Scientist: The target is a DUF2299 domain-containing protein from Ignisphaera: MFEEEFIGVEWVKKVEELLKGFGARFEAEESVRIHVGDVIVEVSESGGGFAIALSIEIPKSLSLEDVDRCANAYRDMLKLLVKSGTEPSYELDTSIGYTFLRATIELKDVSEVLDLLRKMLS

The starting antibody Fv, numbered sequentially along its heavy (H:) and light (L:) chains, is: VH: QVQLQQSGAELVKPGASVKLSCKASGYEITPSTFQWVKQRPGQGLEWIGEIFVYSLSRNYNQKFKGKATLTVDTSSSTAYMQLSSLTSEDSAVYYCANATEEAIYWGQGTTLTVSS VL: DVVMTQTPLSLPVSLGDQASISCRSSQSLGADPRWTNLHWYLQKPGQSPKLLIYKDSIRASGVPDRFSGSGSGTDFTLKISRVEAEDLGVYFCSQRYRPRLTFGGGTKLEIK

The two are predicted to dock like this:
């Protein structure tokens, strides 16, 4: 390793290493987005600490195909929350062109983030 | 028909607090969030924070933590923002906004002047 | 926070001209259409902002087709094919990606 750490990205690299070990599908920039089926799990900095947010999209209009997809997404979200052993805060995040059901867990440091992700992804 | 109606202009002294209001009307369903935005004269828009009506969760721009406090009264569909320890830097127009999946709505703005 | 940089700050035009306004984000807003919350607003003097384009390229209800938006990643553009007097004012881009909502600094569209 040429440099031991990169300023502002060290926690992202630690999360990336964990996710690669699980073979997870993710994108990493200033936050990390993990795709668990149709659940989007996002890790970001929040208020001097971190947040993990689980989001599922609520489509504007539903077809019969959408019913199964939405039910599966919600079931997957609930399974992740049960594995986490946490009490998230829930909200509907509505904006023009979308609505997300979002469950958010606030965490103090990257160690807690890694611990929670290990629980969710195991 | 659908509107966000904000409280009237305020003239306050430095060090005081003020509570601004934003009443939603004409919606078929109460909006799920309220956004608050600051605009100083001749300047751009600055996000203050948001409050989720259903969960009462709040997210603040770090710059405004300790300055702004967001609350909502669901029975009247009215959002409130309290600004504390006022200085001349708080003189601005303050907007509330929210969205449905089909539109974004803005209040008319409330002018706050902090003057000795 | 994601910083949104608009250019130009001022755009003088003659009526009937084409106009182009650029908005650049400090980090990618991603390719997933469920996440692209890049919006464009027009604010006329003494008025609150009014939505023109949402999710990069979709016109809001009642917005004339002379307005179009395009872009991806970090670079976004609003175009006005033939400027009319009602189009004058300050244009803002916005994004709502984690972390939260941020705005561009604005572009004043004004007559030469």
């Amino acid at each position: 390793m040429f440099e031991e750490e990169f300023i502002g990205v060290e926690w992202v690299k630690k999360v990336e290493e964990l996710l690669k070990g699980f073979g997870a599908r993710f994108e990493a920039e200033e936050s990390v987005r993990i795709h668990v089926g149709d659940v989007i799990v996002e890790v970001s900095e929040s208020g001097g600490g971190f947040a993990i947010a689980l989001s599922i999209e609520i489509p504007k209009s539903l077809s019969l195909e959408d019913v199964d997809r939405c039910a599966n997404a919600y079931r997957d979200m609930l399974k992740l929350l049960v594995k986490s052993g946490t009490e998230p805060s829930y909200e509907l995040d509505t904006s023009i062109g979308y609505t997300f059901l979002r469950a958010t867990i606030e965490l103090k440091d990257v160690s807690e983030v890694l611990d929670l992700l290990r629980k969710m992804l195991s | 028909q659908v509107q966000l109606q904000q409280s009237g202009a305020e003239l306050v002294k430095p060090g005081a607090s003020v509570k601004l209001s934003c009443k939603a009307s004409g919606y078929e369903i109460t909006p799920s969030t309220f956004q608050w935005v600051k605009q100083r004269p001749g300047q751009g828009l600055e996000w203050i924070g948001e409050i989720f009506v259903y969960s009462l969760s709040r997210n603040y721009n770090q710059k405004f933590k300790g300055k702004a406090t967001l609350t909502v009264d669901t029975s009247s569909s009215t959002a409130y923002m309290q600004l504390s320890s006022l200085t001349s830097e708080d003189s601005a127009v303050y907007y509330c906004a929210n969205a449905t999946e089909e539109a974004i709505y803005w209040g008319q703005g409330t002018t706050l002047t902090v003057s000795s | 926070d994601v910083v949104m940089t608009q250019t130009p700050l001022s755009l003088p035009v003659s009526l009937g001209d084409q106009a182009s306004i650029s908005c650049r984000s400090s980090q990618s807003l991603g390719a997933d259409p469920r996440w692209t919350n890049l919006h464009w607003y027009l604010q006329k003097p003494g008025q609150s902002p009014k939505l023109l384009i949402y999710k990069d390229s979709i016109r809001a209800s009642g917005v004339p087709d002379r307005f179009s938006g395009s872009g991806s990643g970090t670079d976004f553009t609003l175009k006005i094919s033939r400027v009319e007097a009602e189009d004058l004012g300050v244009y803002f881009c916005s994004q709502r990606y984690r972390p939260r909502l941020t705005f561009g600094g604005g572009t004043k569209l004004e007559i030469k």

Colleague: Every structure and outcome here comes from comparing predictions, not from measurement.

Scientist: After H:S55H + H:E101T, does binding go down?

Colleague: Yes, predicted binding falls sharply. H:S55 rests against target E91, while H:E101 touches target K60 and Y98 and hydrogen-bonds to T99 and the G97 backbone. Threonine may be too short for that reach, but the variant cannot be placed reliably.

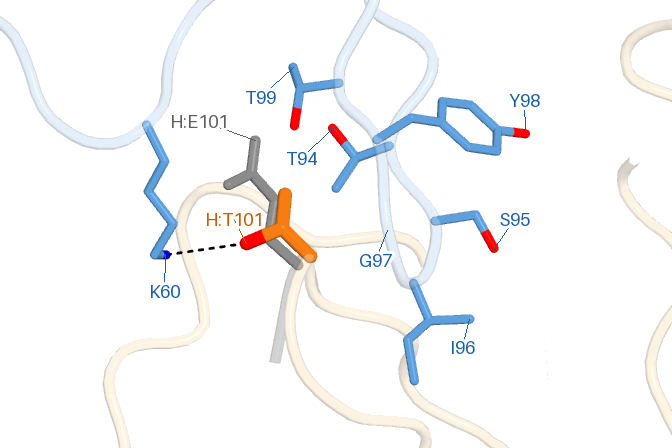
H:E101T, with the old side chain gray, the new one orange and target residues, including K60, Y98 and T99, blue. In every panel, a dashed line is a polar contact in that particular model; a bond that most other predictions lack is treated as absent in the text.

Scientist: Does H:S57Y + L:R96T undermine what the parent does well?

Colleague: Yes, it is predicted to bind less well. H:S57 hydrogen-bonds to target E91, and L:R96 forms a salt bridge with target D93 and a hydrogen bond with Y98. The new arrangement is uncertain, but neutral threonine cannot supply that charge pair.

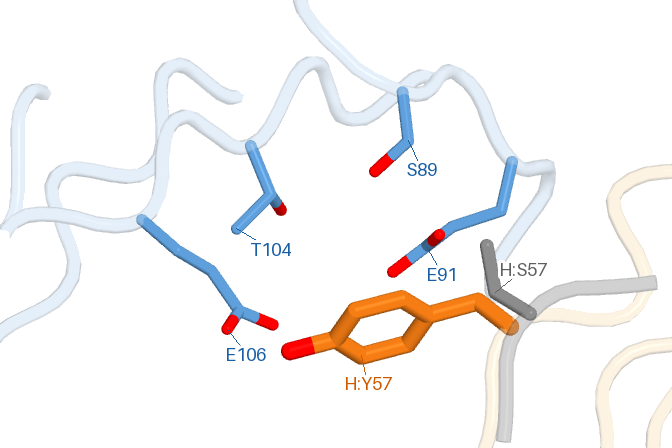
H:S57Y, overlaid on the parent's pose, near target E91 and T104.

Scientist: Is H:E102D + L:R98G likely to make the binder stickier?

Colleague: No, it is expected to be far less sticky, with no dependable pose. Both mutations alter salt bridges, H:E102's to target K60 and L:R98's to target E42. Aspartate shortens one side chain and glycine removes the other, so either could be responsible.

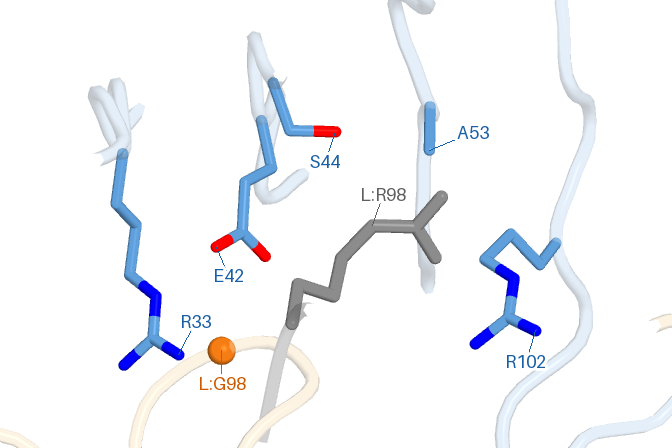
L:R98G near target R33, E42 and R102.

Scientist: Is H:T33I + L:W35K a stronger binder than the parent?

Colleague: No, it is modelled as much weaker, and its placement is unclear. H:T33 only grazes target T94, whereas L:W35 lies against target R33 and I40. Lysine gives up the broad ring and may be repelled by that arginine.

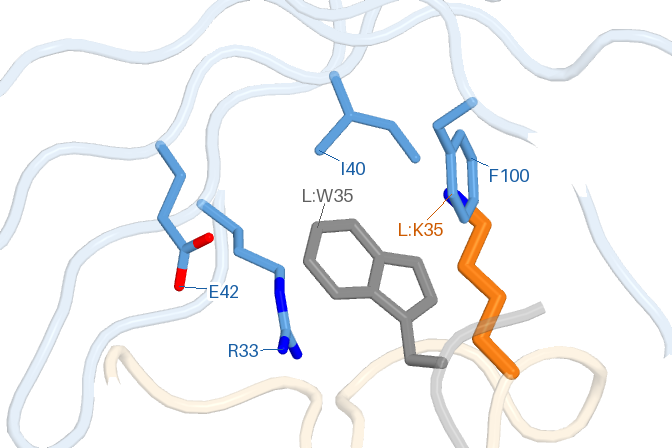
L:W35K, overlaid on the parent's pose, near target R33 and I40.

Scientist: Does binding drop after H:A99P + H:T100S?

Colleague: Yes, the predicted drop is large. H:A99 sits against target S95, and H:T100 shares a backbone hydrogen bond with target I96. Proline might distort this stretch of CDR-H3, though there is no trustworthy pose to confirm it.

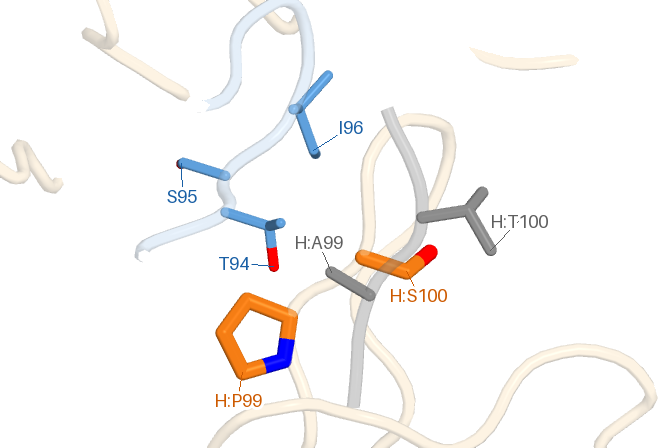
H:A99P + H:T100S beside target T94, S95 and I96.

Scientist: Does H:T100W + L:Y54F undermine the parent's hold?

Colleague: Yes, severely, in the prediction. Both original residues meet target I96. Tryptophan may crowd that spot, or the lost tyrosine hydroxyl may matter; the variant's contacts are unresolved.

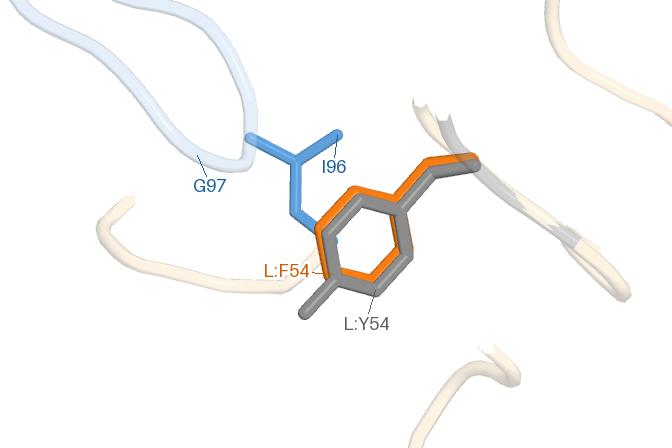
L:Y54F, overlaid on the parent's pose, near target I96 and G97.

Scientist: Is H:S57R + L:A31D likely to be stickier?

Colleague: Yes, it is predicted to be stickier and becomes the parent. H:R57 replaces a hydrogen bond to target E91 with a salt bridge and reaches target T104. L:31 makes no lasting contact before or after, so the long, positive arginine is the plausible explanation, though it is never tested alone. Elsewhere, H:S32 gains a hydrogen bond to target T94's backbone, L:Q27 leaves target E30, and L:R34 approaches the similarly charged target R69.

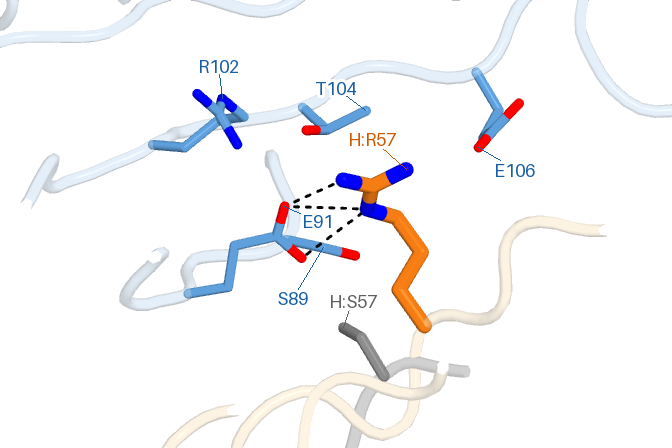
H:S57R near target E91, R102 and T104.

Scientist: Is H:F52V + L:S28D stronger than this new parent?

Colleague: No, its computed binding is far weaker, without a settled pose. H:F52 covers target E91 and D93, which the smaller valine probably cannot do. L:S28 just brushes target E29, where aspartate could add repulsion.

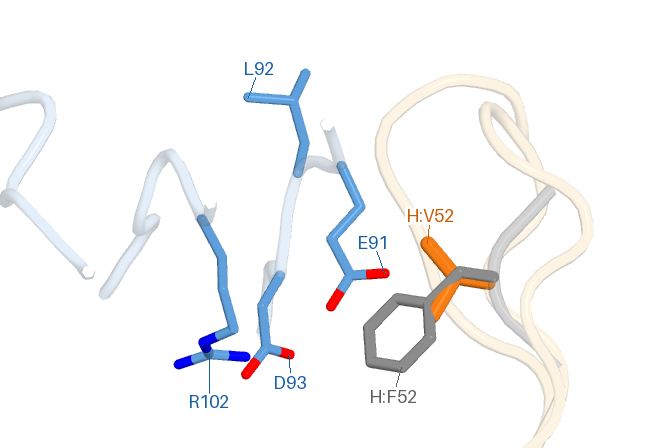
H:F52V, overlaid on the parent's pose, near target E91 and D93.

Scientist: With H:Y54D + L:R98Y, does binding go down?

Colleague: No, predicted binding goes up instead, and both mutations carry forward. In this parent, L:R98 lacks its earlier salt bridge and sits near positive target R33 and R102. Tyrosine fits against target E42, A53 and R102, presumably easing repulsion while filling space that glycine would leave empty. L:P99 also gains contact with target S44. H:54 has no consistent contact either way, though a contribution cannot be excluded.

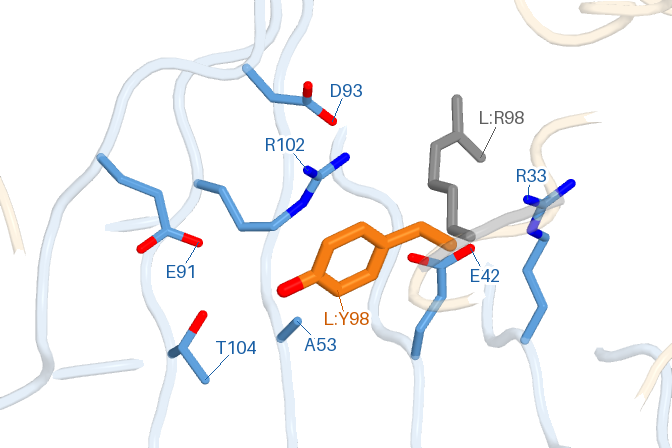
L:R98Y among target R33, E42, A53 and R102.

Scientist: Does H:S55I + L:Y54P undermine that interface?

Colleague: Yes, the modelled loss is large, and no clear pose emerges. Isoleucine lacks the hydroxyl for H:S55's current hydrogen bond to target E91. Proline removes the L:Y54 ring from target I96 and may strain the framework.

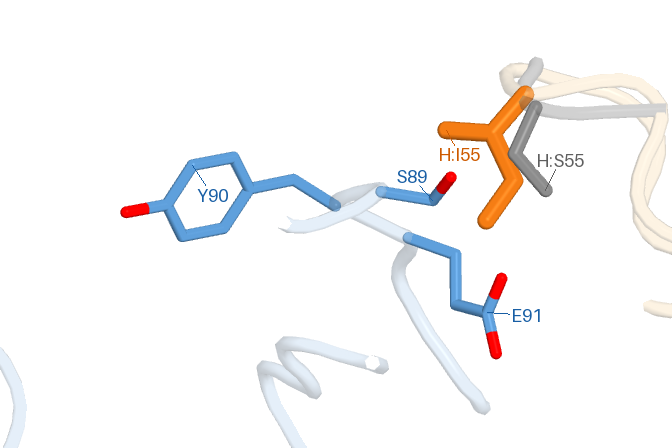
H:S55I, overlaid on the parent's pose, near target S89, Y90 and E91.

Scientist: Is H:F52H + L:Y54K likely to add stickiness?

Colleague: No, it is expected to be much less sticky. Histidine still lies against target E91 and D93, but lysine hardly reaches target I96. The salt bridge from H:R57 to target E91 disappears, as do hydrogen bonds from H:T100 and L:R100 to the target backbone at I96 and E45, suggesting a wider loosening.

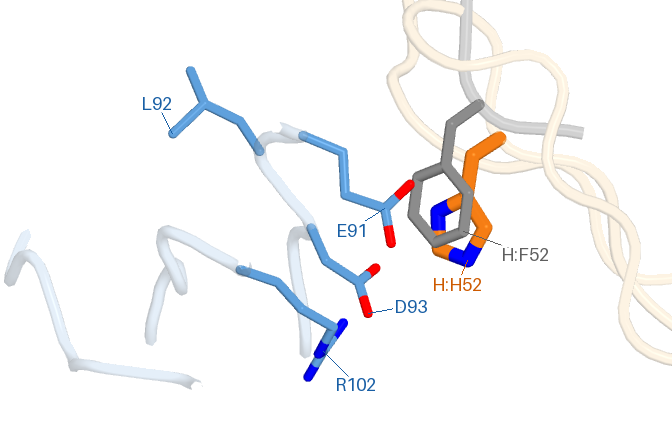
H:F52H near target E91, D93 and R102.

Scientist: Is H:F52A + L:K55Y a stronger binder?

Colleague: No, it is predicted to be far weaker and cannot be positioned with confidence. Alanine strips away the ring over target E91 and D93, while tyrosine may not reproduce L:K55's hydrogen bond to target G97's backbone.

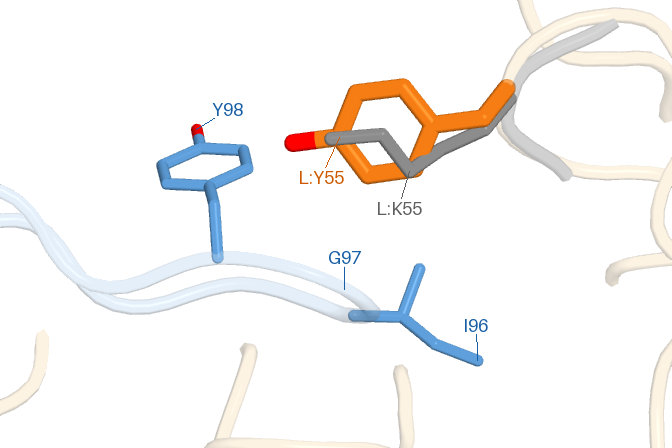
L:K55Y, overlaid on the parent's pose, near target I96, G97 and Y98.

Scientist: After H:T33S + L:W35Y, does binding fall?

Colleague: No, computed binding rises, making this the parent. Tyrosine keeps the tryptophan's current contacts with target I40 and F100 and adds a hydrogen bond to target D38's backbone. That may explain the gain, although H:33 changes too, losing its faint touch on target L92 and D93. The improvement comes despite H:E50 nearing acidic target D93 and L:R100 losing its bond to target E45.

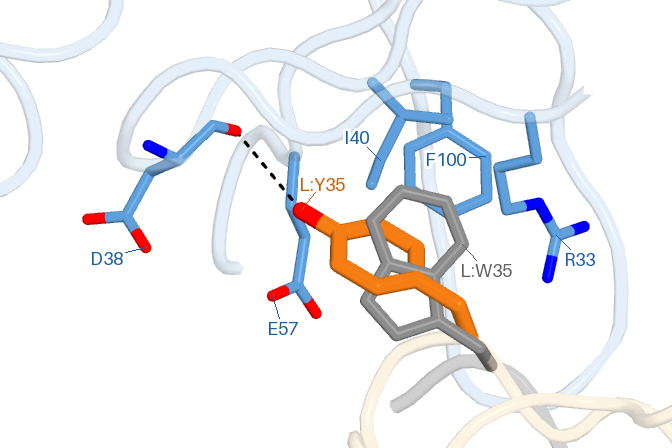
L:W35Y near target D38, I40 and F100.

Scientist: Does H:P31F + H:F52Y undermine what this parent does well?

Colleague: Yes, it is predicted to bind far worse. Yet H:F31, unlike the proline, engages target L92 and T94, and H:Y52 keeps its ring contacts while hydrogen-bonding to target R102. Meanwhile, H:S32 loses its bond to target T94, H:E101 leaves target Y98, and L:D1 nears acidic target E30. These mixed changes do not readily explain so large a drop.

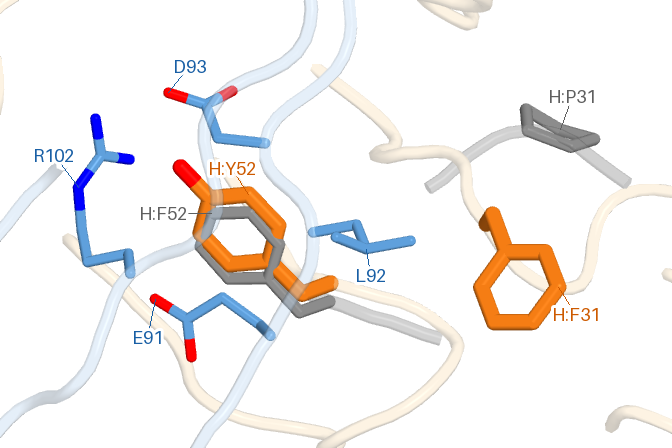
H:P31F + H:F52Y near target E91, L92, D93 and R102.

Scientist: Which design comes out best overall?

Colleague: The one carrying H:T33S + H:Y54D + H:S57R + L:A31D + L:W35Y + L:R98Y, with a confidently modelled interface and far better predicted binding than the start: VH: QVQLQQSGAELVKPGASVKLSCKASGYEITPSSFQWVKQRPGQGLEWIGEIFVDSLRRNYNQKFKGKATLTVDTSSSTAYMQLSSLTSEDSAVYYCANATEEAIYWGQGTTLTVSS VL: DVVMTQTPLSLPVSLGDQASISCRSSQSLGDDPRYTNLHWYLQKPGQSPKLLIYKDSIRASGVPDRFSGSGSGTDFTLKISRVEAEDLGVYFCSQRYYPRLTFGGGTKLEIK

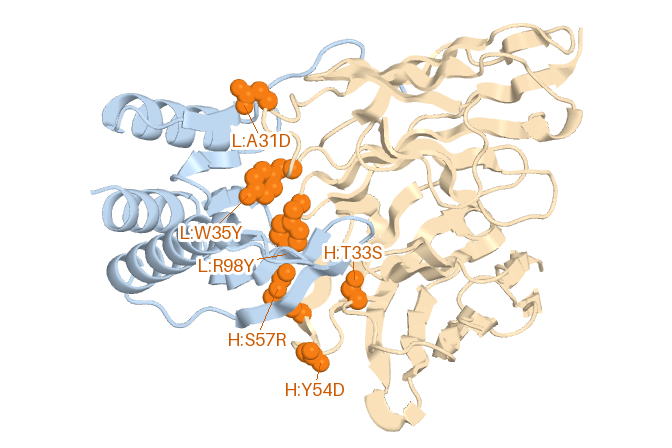
The final complex, with the target pale blue, the binder pale orange and side chains that differ from the start as orange spheres.

Scientist: What does this target want from a binder?

Colleague: The predictions favor complementary charges: H:R57 at target E91, L:R96 at target D93 and H:E102 at target K60. Around E91, they also favor phenylalanine at H:52 and a small hydrogen-bonding serine at H:55. Tyrosine suits L:98, amid mixed target charges, and L:35, where a hydrophobic patch adjoins accessible backbone. Target I96 and G97 pair with the backbone of H:T100 and H:E101, flanked by L:Y54 and L:K55.

Because mutations come in pairs, individual preferences remain inferences. Still, the predictions argue against replacing H:F52 or L:Y54, even with similar rings, reshaping H:99 through H:101, putting lysine at L:35, or stripping the side chain from L:98.